Student: The target is a TetR family transcriptional regulator from Rhodococcus.

Target sequence: MVERIVDAGRTVLLERGYDGASTNRIAEKAHISPGSLYQYFPNKDAIVAEVVDRWTSELHTRISRVFTTALESPAEDLSVRGTLLELLDALGENPRLLRVLIEELPKNSDSRLSDFEKRIDALLGMWLRFHLTDRGGRPVDAIAWMLVRTVENVAVSYVLEQPDIAREQVADELTAMVTAYLREMTSLS

Starting binder: MPYSYIVLLLARIFAKNTGNFESNKELLKKVHDLLEEVEESGDDEAFDKAEEEIEKLFKKAAS

Here is the predicted structure of the unmutated complex.
Amino acid sequence: MVERIVDAGRTVLLERGYDGASTNRIAEKAHISPGSLYQYFPNKDAIVAEVVDRWTSELHTRISRVFTTALESPAEDLSVRGTLLELLDALGENPRLLRVLIEELPKNSDSRLSDFEKRIDALLGMWLRFHLTDRGGRPVDAIAWMLVRTVENVAVSYVLEQPDIAREQVADELTAMVTAYLREMTSLS
Amino acid sequence: MPYSYIVLLLARIFAKNTGNFESNKELLKKVHDLLEEVEESGDDEAFDKAEEEIEKLFKKAAS
């Protein structure tokens, strides 16, 4: 039953967007009564959250496989470029769900997700601190935050705006930008 | 969003530019495996433990 409701919710969400999705429309698509739907989900936001959670889990699995394969590759350029291309391709398979996740879900999202993101940013800052001999007073926590947001926002904006730029060009130029910046940081030590 | 993979990608770019690629490659694999276990569980205690292990790995690699 949960599977039917979630599948119906995904279909309604893709056809009508977040604002057009209602529990009545989802119940109709699933061929059940609204009363039956409420036995499994309290509201449409719970259904939409499950649709998004399943989609992000699929993204995670896909990108994890490519990343581990890339780490084992002897060709460094192929591993970085390949990971970026897979990120763009994975996000681009469902730009509608990406828009729901980024722009349409209510801002009362789980604070635990926000805490996770902060902890992940901190890992990059820790990595930078341990590998820079002399930071020269550089604000490595701010740099880590900025670098993660740069990669994320370029990838999201590319998928949602669909500019007339080849995805290979975006991946190559983003890699070059980050590489040049990090190379400059290591040359100052 | 796959934040952990963005961070691991950035660390890989950095390792390439510092010249100690092979030891950092193995380190990044260990960090990836720890983060994957935490992301599957969603457990704060598991994440705290993984962060401590990752910090030890980074300290060892930096010495």

Tutor: Every structure and binding outcome here is a prediction from modeled complexes, not a measurement.

Student: Is the mutant with F14->K and L27->V predicted to bind more strongly or more weakly than the starting binder?

Tutor: More weakly, with no reliable placement on the target. F14, in the binder's first helix, nestles among target W127, L128, L132 and L182, while L27 in the second helix touches W127. Putting a charge into that greasy patch is probably costly, though the shorter valine may contribute.

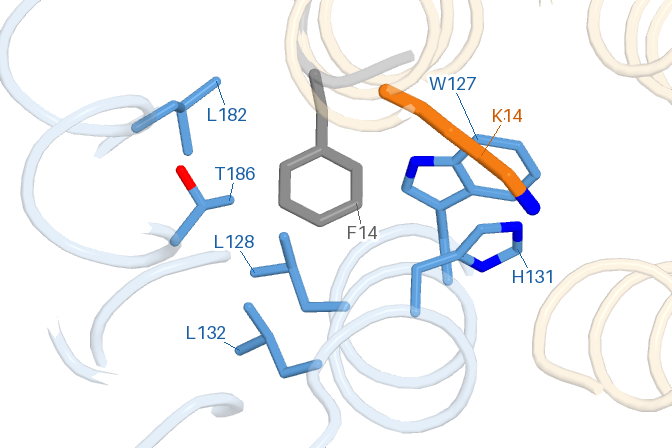
F14->K laid onto the earlier pose near target W127, L128 and L182, with the old side chain gray, the new one orange and target residues blue. Each close-up shows one of several predicted models, with close polar atoms joined by dashes; only those that persist from model to model count as bonds in the text.

Student: I only want mutants that improve binding. Does Y3->E with T18->S and D48->R qualify?

Tutor: It doesn't; predicted binding falls, and the pose is again uncertain. Binder Y3 hydrogen-bonds to target E152, D48 forms a salt bridge with target R119, and T18 only grazes the target. E3 and R48 would each face a like charge, so repulsion is plausible.

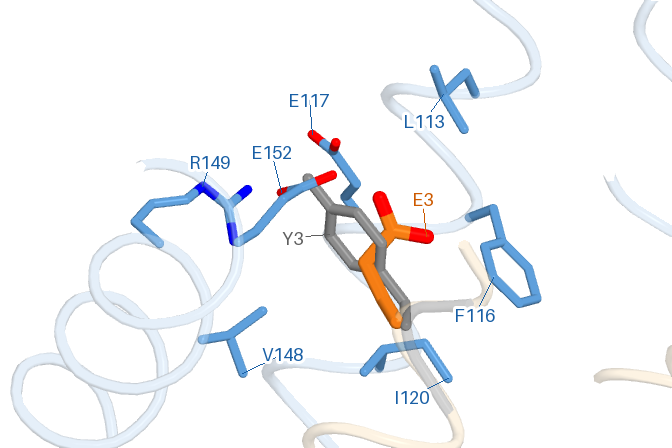
Y3->E near target E117, I120 and E152.

Student: How does predicted affinity change with Y3->S and E39->M?

Tutor: It holds about steady, so the starting binder stays. S3 trades the tyrosine's packing and E152 bond for a hydrogen bond to target D121. In the binder's loop, M39 still lies against target H60 and F116 but loses the hydrogen bond to H60. The ring at position 3 seems dispensable, unless the mutations offset each other.

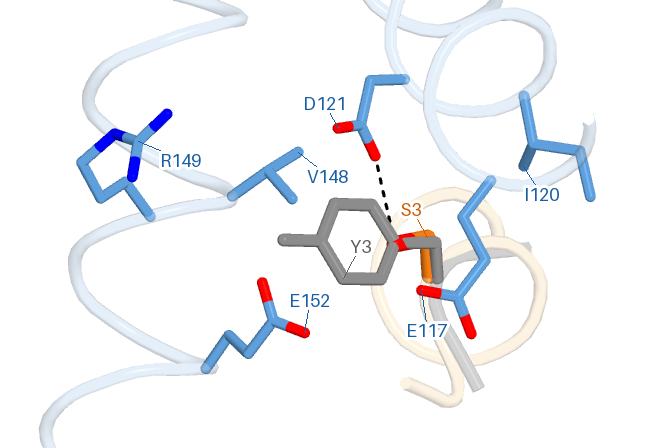
Y3->S near target D121 and E152.

Student: Do I13->V, L35->A and E36->W make it bind better?

Tutor: No, it is predicted to bind worse, without a dependable pose. Binder I13 rests on target V80 and L182, L35 touches L123, and E36 hydrogen-bonds to S64. Trimming hydrophobic side chains and replacing a polar partner with a bulky ring could each hurt.

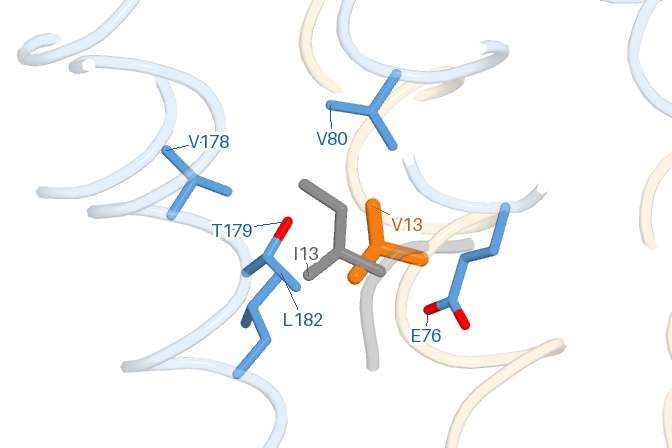
I13->V near target V80, V178 and L182.

Student: Is R12->M with K16->Y an improvement?

Tutor: Yes, a large predicted improvement, and this becomes the best design so far. In the first helix, R12 contacts target L71, S79 and V80, and K16 pairs with target D77. After the mutations the binder shifts: M12 meets target W127, while Y16 brushes D77 and L78. Shedding these charges may let the helix settle differently against a hydrophobic surface, but neither mutation can be credited alone.

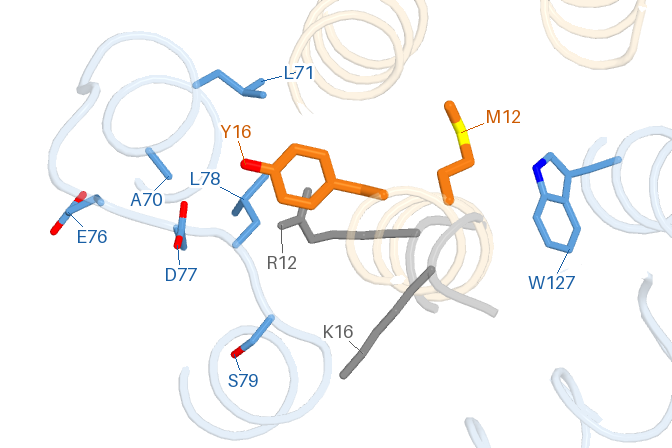
R12->M and K16->Y with target L71, D77, L78 and W127.

Student: With H32->T and I54->V added, does the binder become less sticky?

Tutor: Yes, less sticky in the prediction. Binder H32 hydrogen-bonds to target S64 and leans on F67, whereas threonine hardly reaches S64. Binder E36 loses its S64 bond too. V54, in the third helix, keeps the contact with target L123, so I suspect the second helix's losses matter more.

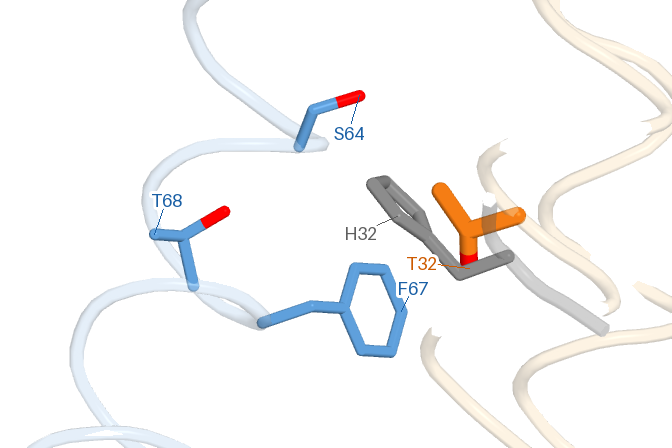
H32->T near target S64, F67 and T68.

Student: Do L9->W and E39->R give a stronger or weaker binder than the best design so far?

Tutor: A stronger one, by prediction, and both carry forward. Like the leucine, W9 sits against target F67, but it offers a broader aromatic face. R39 keeps the contact with target H60 and also reaches F116. Either could help by covering more surface.

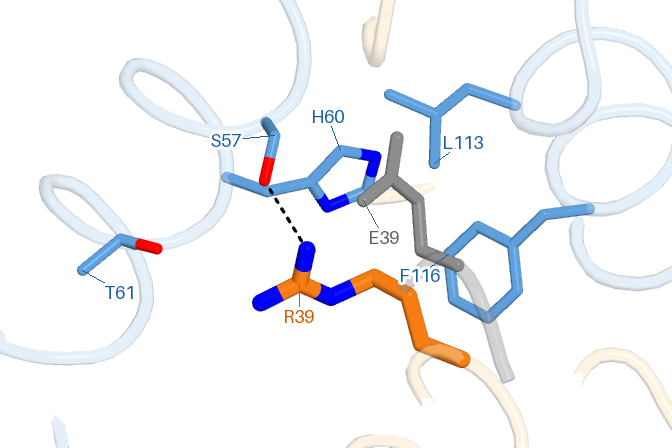
E39->R near target S57, H60, T61 and F116.

Student: Does Y3->G with F47->L and E51->Q qualify as a gain?

Tutor: It does; predicted binding rises, making this the best design so far. G3 gives up packing against target L87 and E152 but hydrogen-bonds to E152 through its backbone, perhaps because losing the ring allows a closer approach. In the third helix, L47 retains target F116 and R119 and adds D115. Q51 loses the salt bridge to R119 yet still lies against it and L123. Their separate effects are unknown.

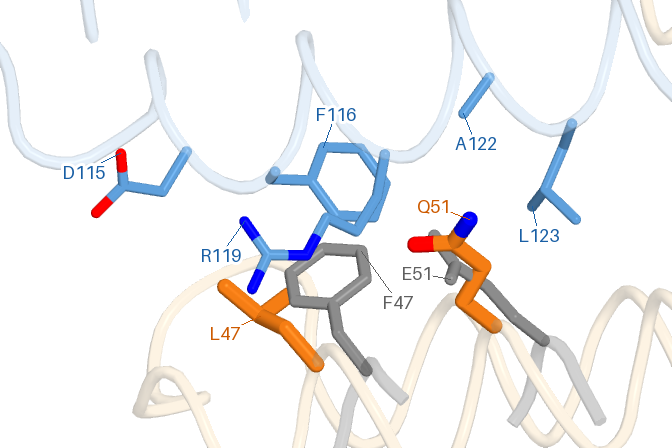
F47->L and E51->Q near target D115, F116, R119 and L123.

Student: What happens to predicted affinity with V7->L and A62->R?

Tutor: It falls sharply. Binder V7 fits among target L124, L147, V148 and V151, and leucine loses V151. Near the binder's C-terminus, A62 touches target F130, while arginine leaves it and only skims T186 and L188. Both sites may suit compact hydrophobic residues.

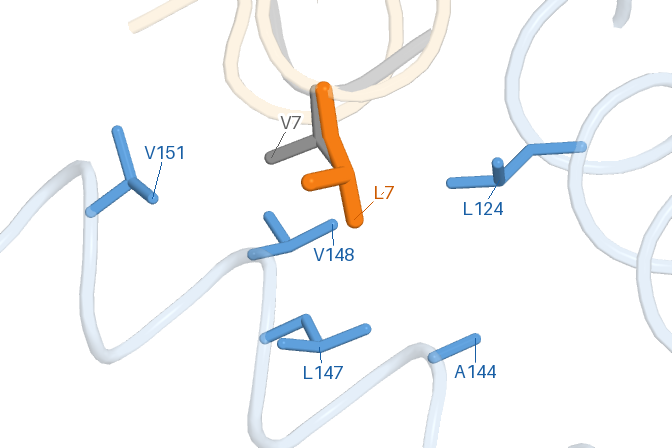
V7->L among target L124, L147, V148 and V151.

Student: Do P2->F and A11->M improve binding?

Tutor: No, predicted binding is far worse. At the N-terminus, P2 lies on target T56, L59 and H60. F2 reaches toward W55, L87 and L91, while binder M1 loses its packing on L91 and E152. M11 extends beyond alanine's partner, target W127, to L124, L128 and L182. These added contacts may reflect crowding.

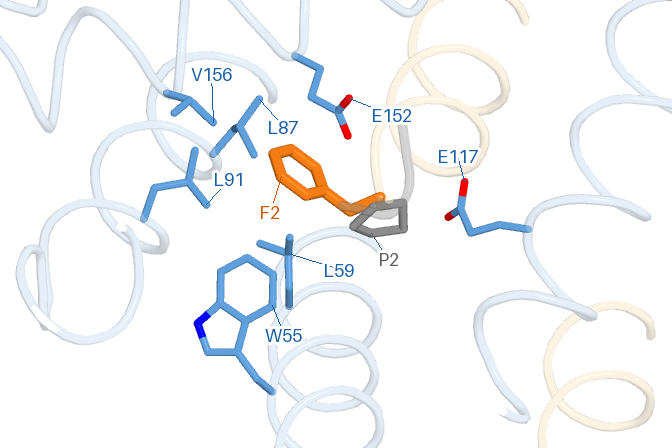
P2->F near target W55, L59, L87 and L91.

Student: Is A11->M with L35->Y and D44->I an improvement?

Tutor: No, it is a big predicted step backward. M11 again pushes toward target L124 and L128. Y35 keeps target F116 and I120 and adds a hydrogen bond to H60, but binder Y5 loses F116 and I120. I44 forfeits aspartate's salt bridge to target R119, though it also removes a like charge near D115. A11->M recurs in a large drop, which makes it a suspect.

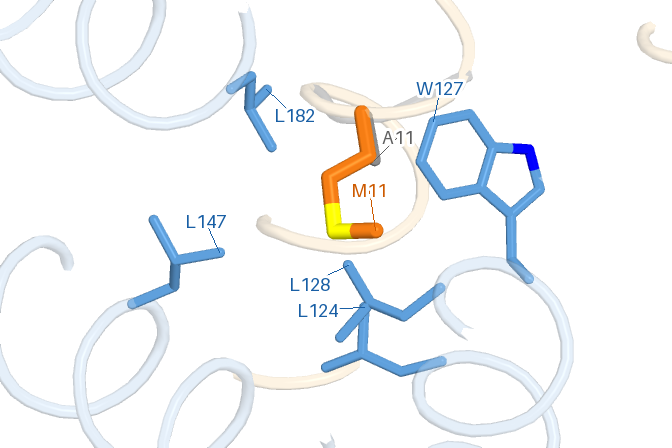
A11->M near target L124, W127, L128 and L182.

Student: With P2->F and V7->L together, is the binder less sticky?

Tutor: Yes, it is modeled as less sticky. F2 again reaches target L91 at the apparent expense of binder M1. L7 keeps all of valine's partners this time, so lost V151 contact cannot explain this result. The milder drop hints that A11->M and A62->R add to the damage in the earlier pairings.

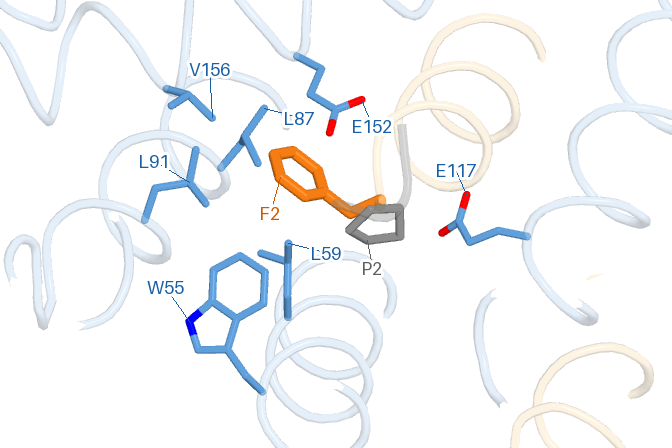
P2->F with target W55, L91, E152 and V156.

Student: Is the mutant with M1->I and R39->Q stronger or weaker?

Tutor: Weaker, in the prediction. I1 keeps target L91 and E152 and adds W55, I102 and V156. In the best design so far, R39 hydrogen-bonds to target S57 and T61, and the shorter glutamine trades these for a bond to H60. The salt bridge from binder D44 to target R119 also disappears. These polar losses may outweigh the added packing.

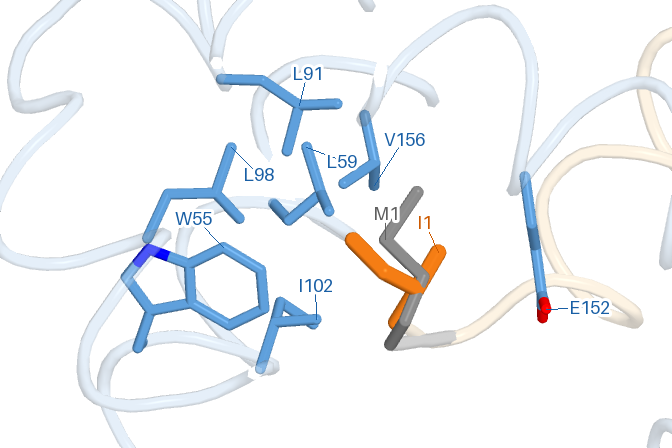
M1->I near target W55, L91, I102 and V156.

Student: Does F14->I with Y16->Q and D44->I qualify as a gain?

Tutor: It doesn't; predicted binding drops steeply and the binder shifts. F14 spans target T179, L182, R183 and L188, of which isoleucine retains only L182 as it moves toward H131 and L132. Q16 merely brushes target L78, where tyrosine packs, and I44 again loses the R119 salt bridge. The rings may help hold the first helix in place.

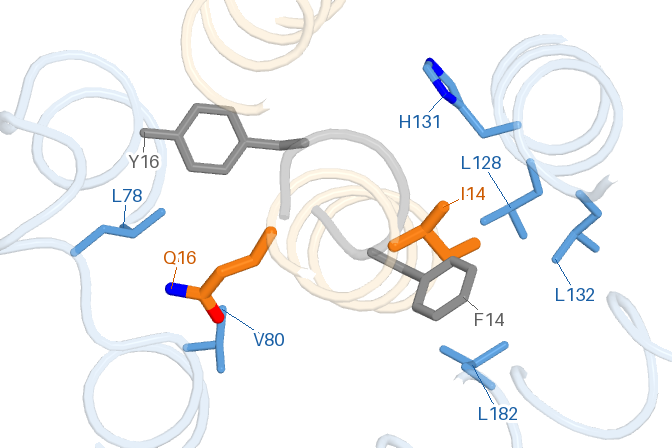
F14->I and Y16->Q near target L78, H131 and L182, with the old binder laid onto the new pose.

Student: How does predicted affinity respond to L10->I and Y16->I?

Tutor: It falls a long way. Binder L10 fits against target V80, T83, L84 and V151, while isoleucine keeps only V80 and L84. I16 scarcely meets target L78. Both replacements are hydrophobic, so shape and reach probably matter here.

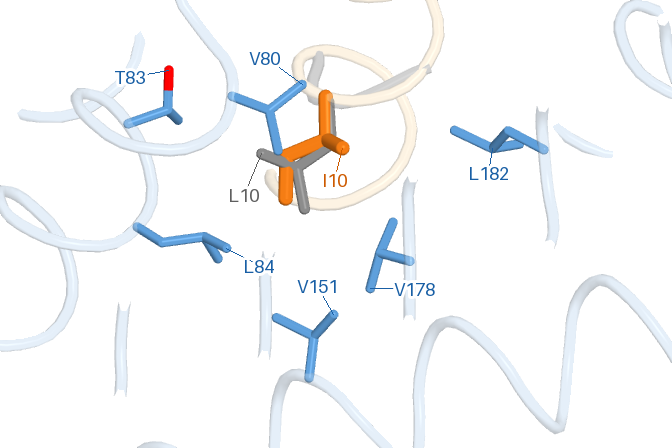
L10->I near target V80, T83, L84 and V151.

Student: Which design is best overall?

Tutor: The one carrying Y3->G, L9->W, R12->M, K16->Y, E39->R, F47->L and E51->Q. It has a confidently modeled interface and is predicted to bind far better than the start.

Final sequence: MPGSYIVLWLAMIFAYNTGNFESNKELLKKVHDLLEEVRESGDDEALDKAQEEIEKLFKKAAS

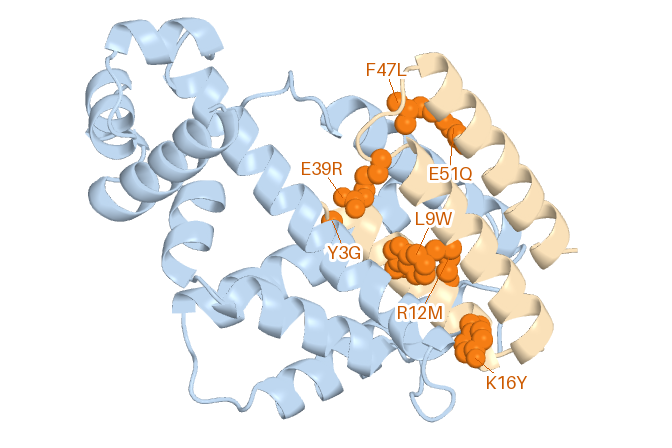
The final complex, with the target pale blue, the binder pale orange and side chains that differ from the start as orange spheres.

Student: What does this target want from a binder?

Tutor: The predictions favor a closely fitted hydrophobic first helix, although mutations always come in groups, so individual preferences are inferences. Binder V7 and L10 suit the patch around target V151, and small A11 suits W127. Aromatic residues at binder positions 9, 14 and 16 meet target F67, L182 and L78 respectively. Glycine at position 3 accompanies a backbone bond to target E152, and uncharged methionine is favored at 12.

Farther along, the predictions favor binder H32 against target F67, R39 reaching S57 and T61, leucines at 35 and 47 against F116, and aspartates at 44 and 48 beside R119. They discourage extra bulk at binder positions 2, 7, 11 and 62, losing the rings at 14 and 16, and placing charges in hydrophobic patches or opposite like charges.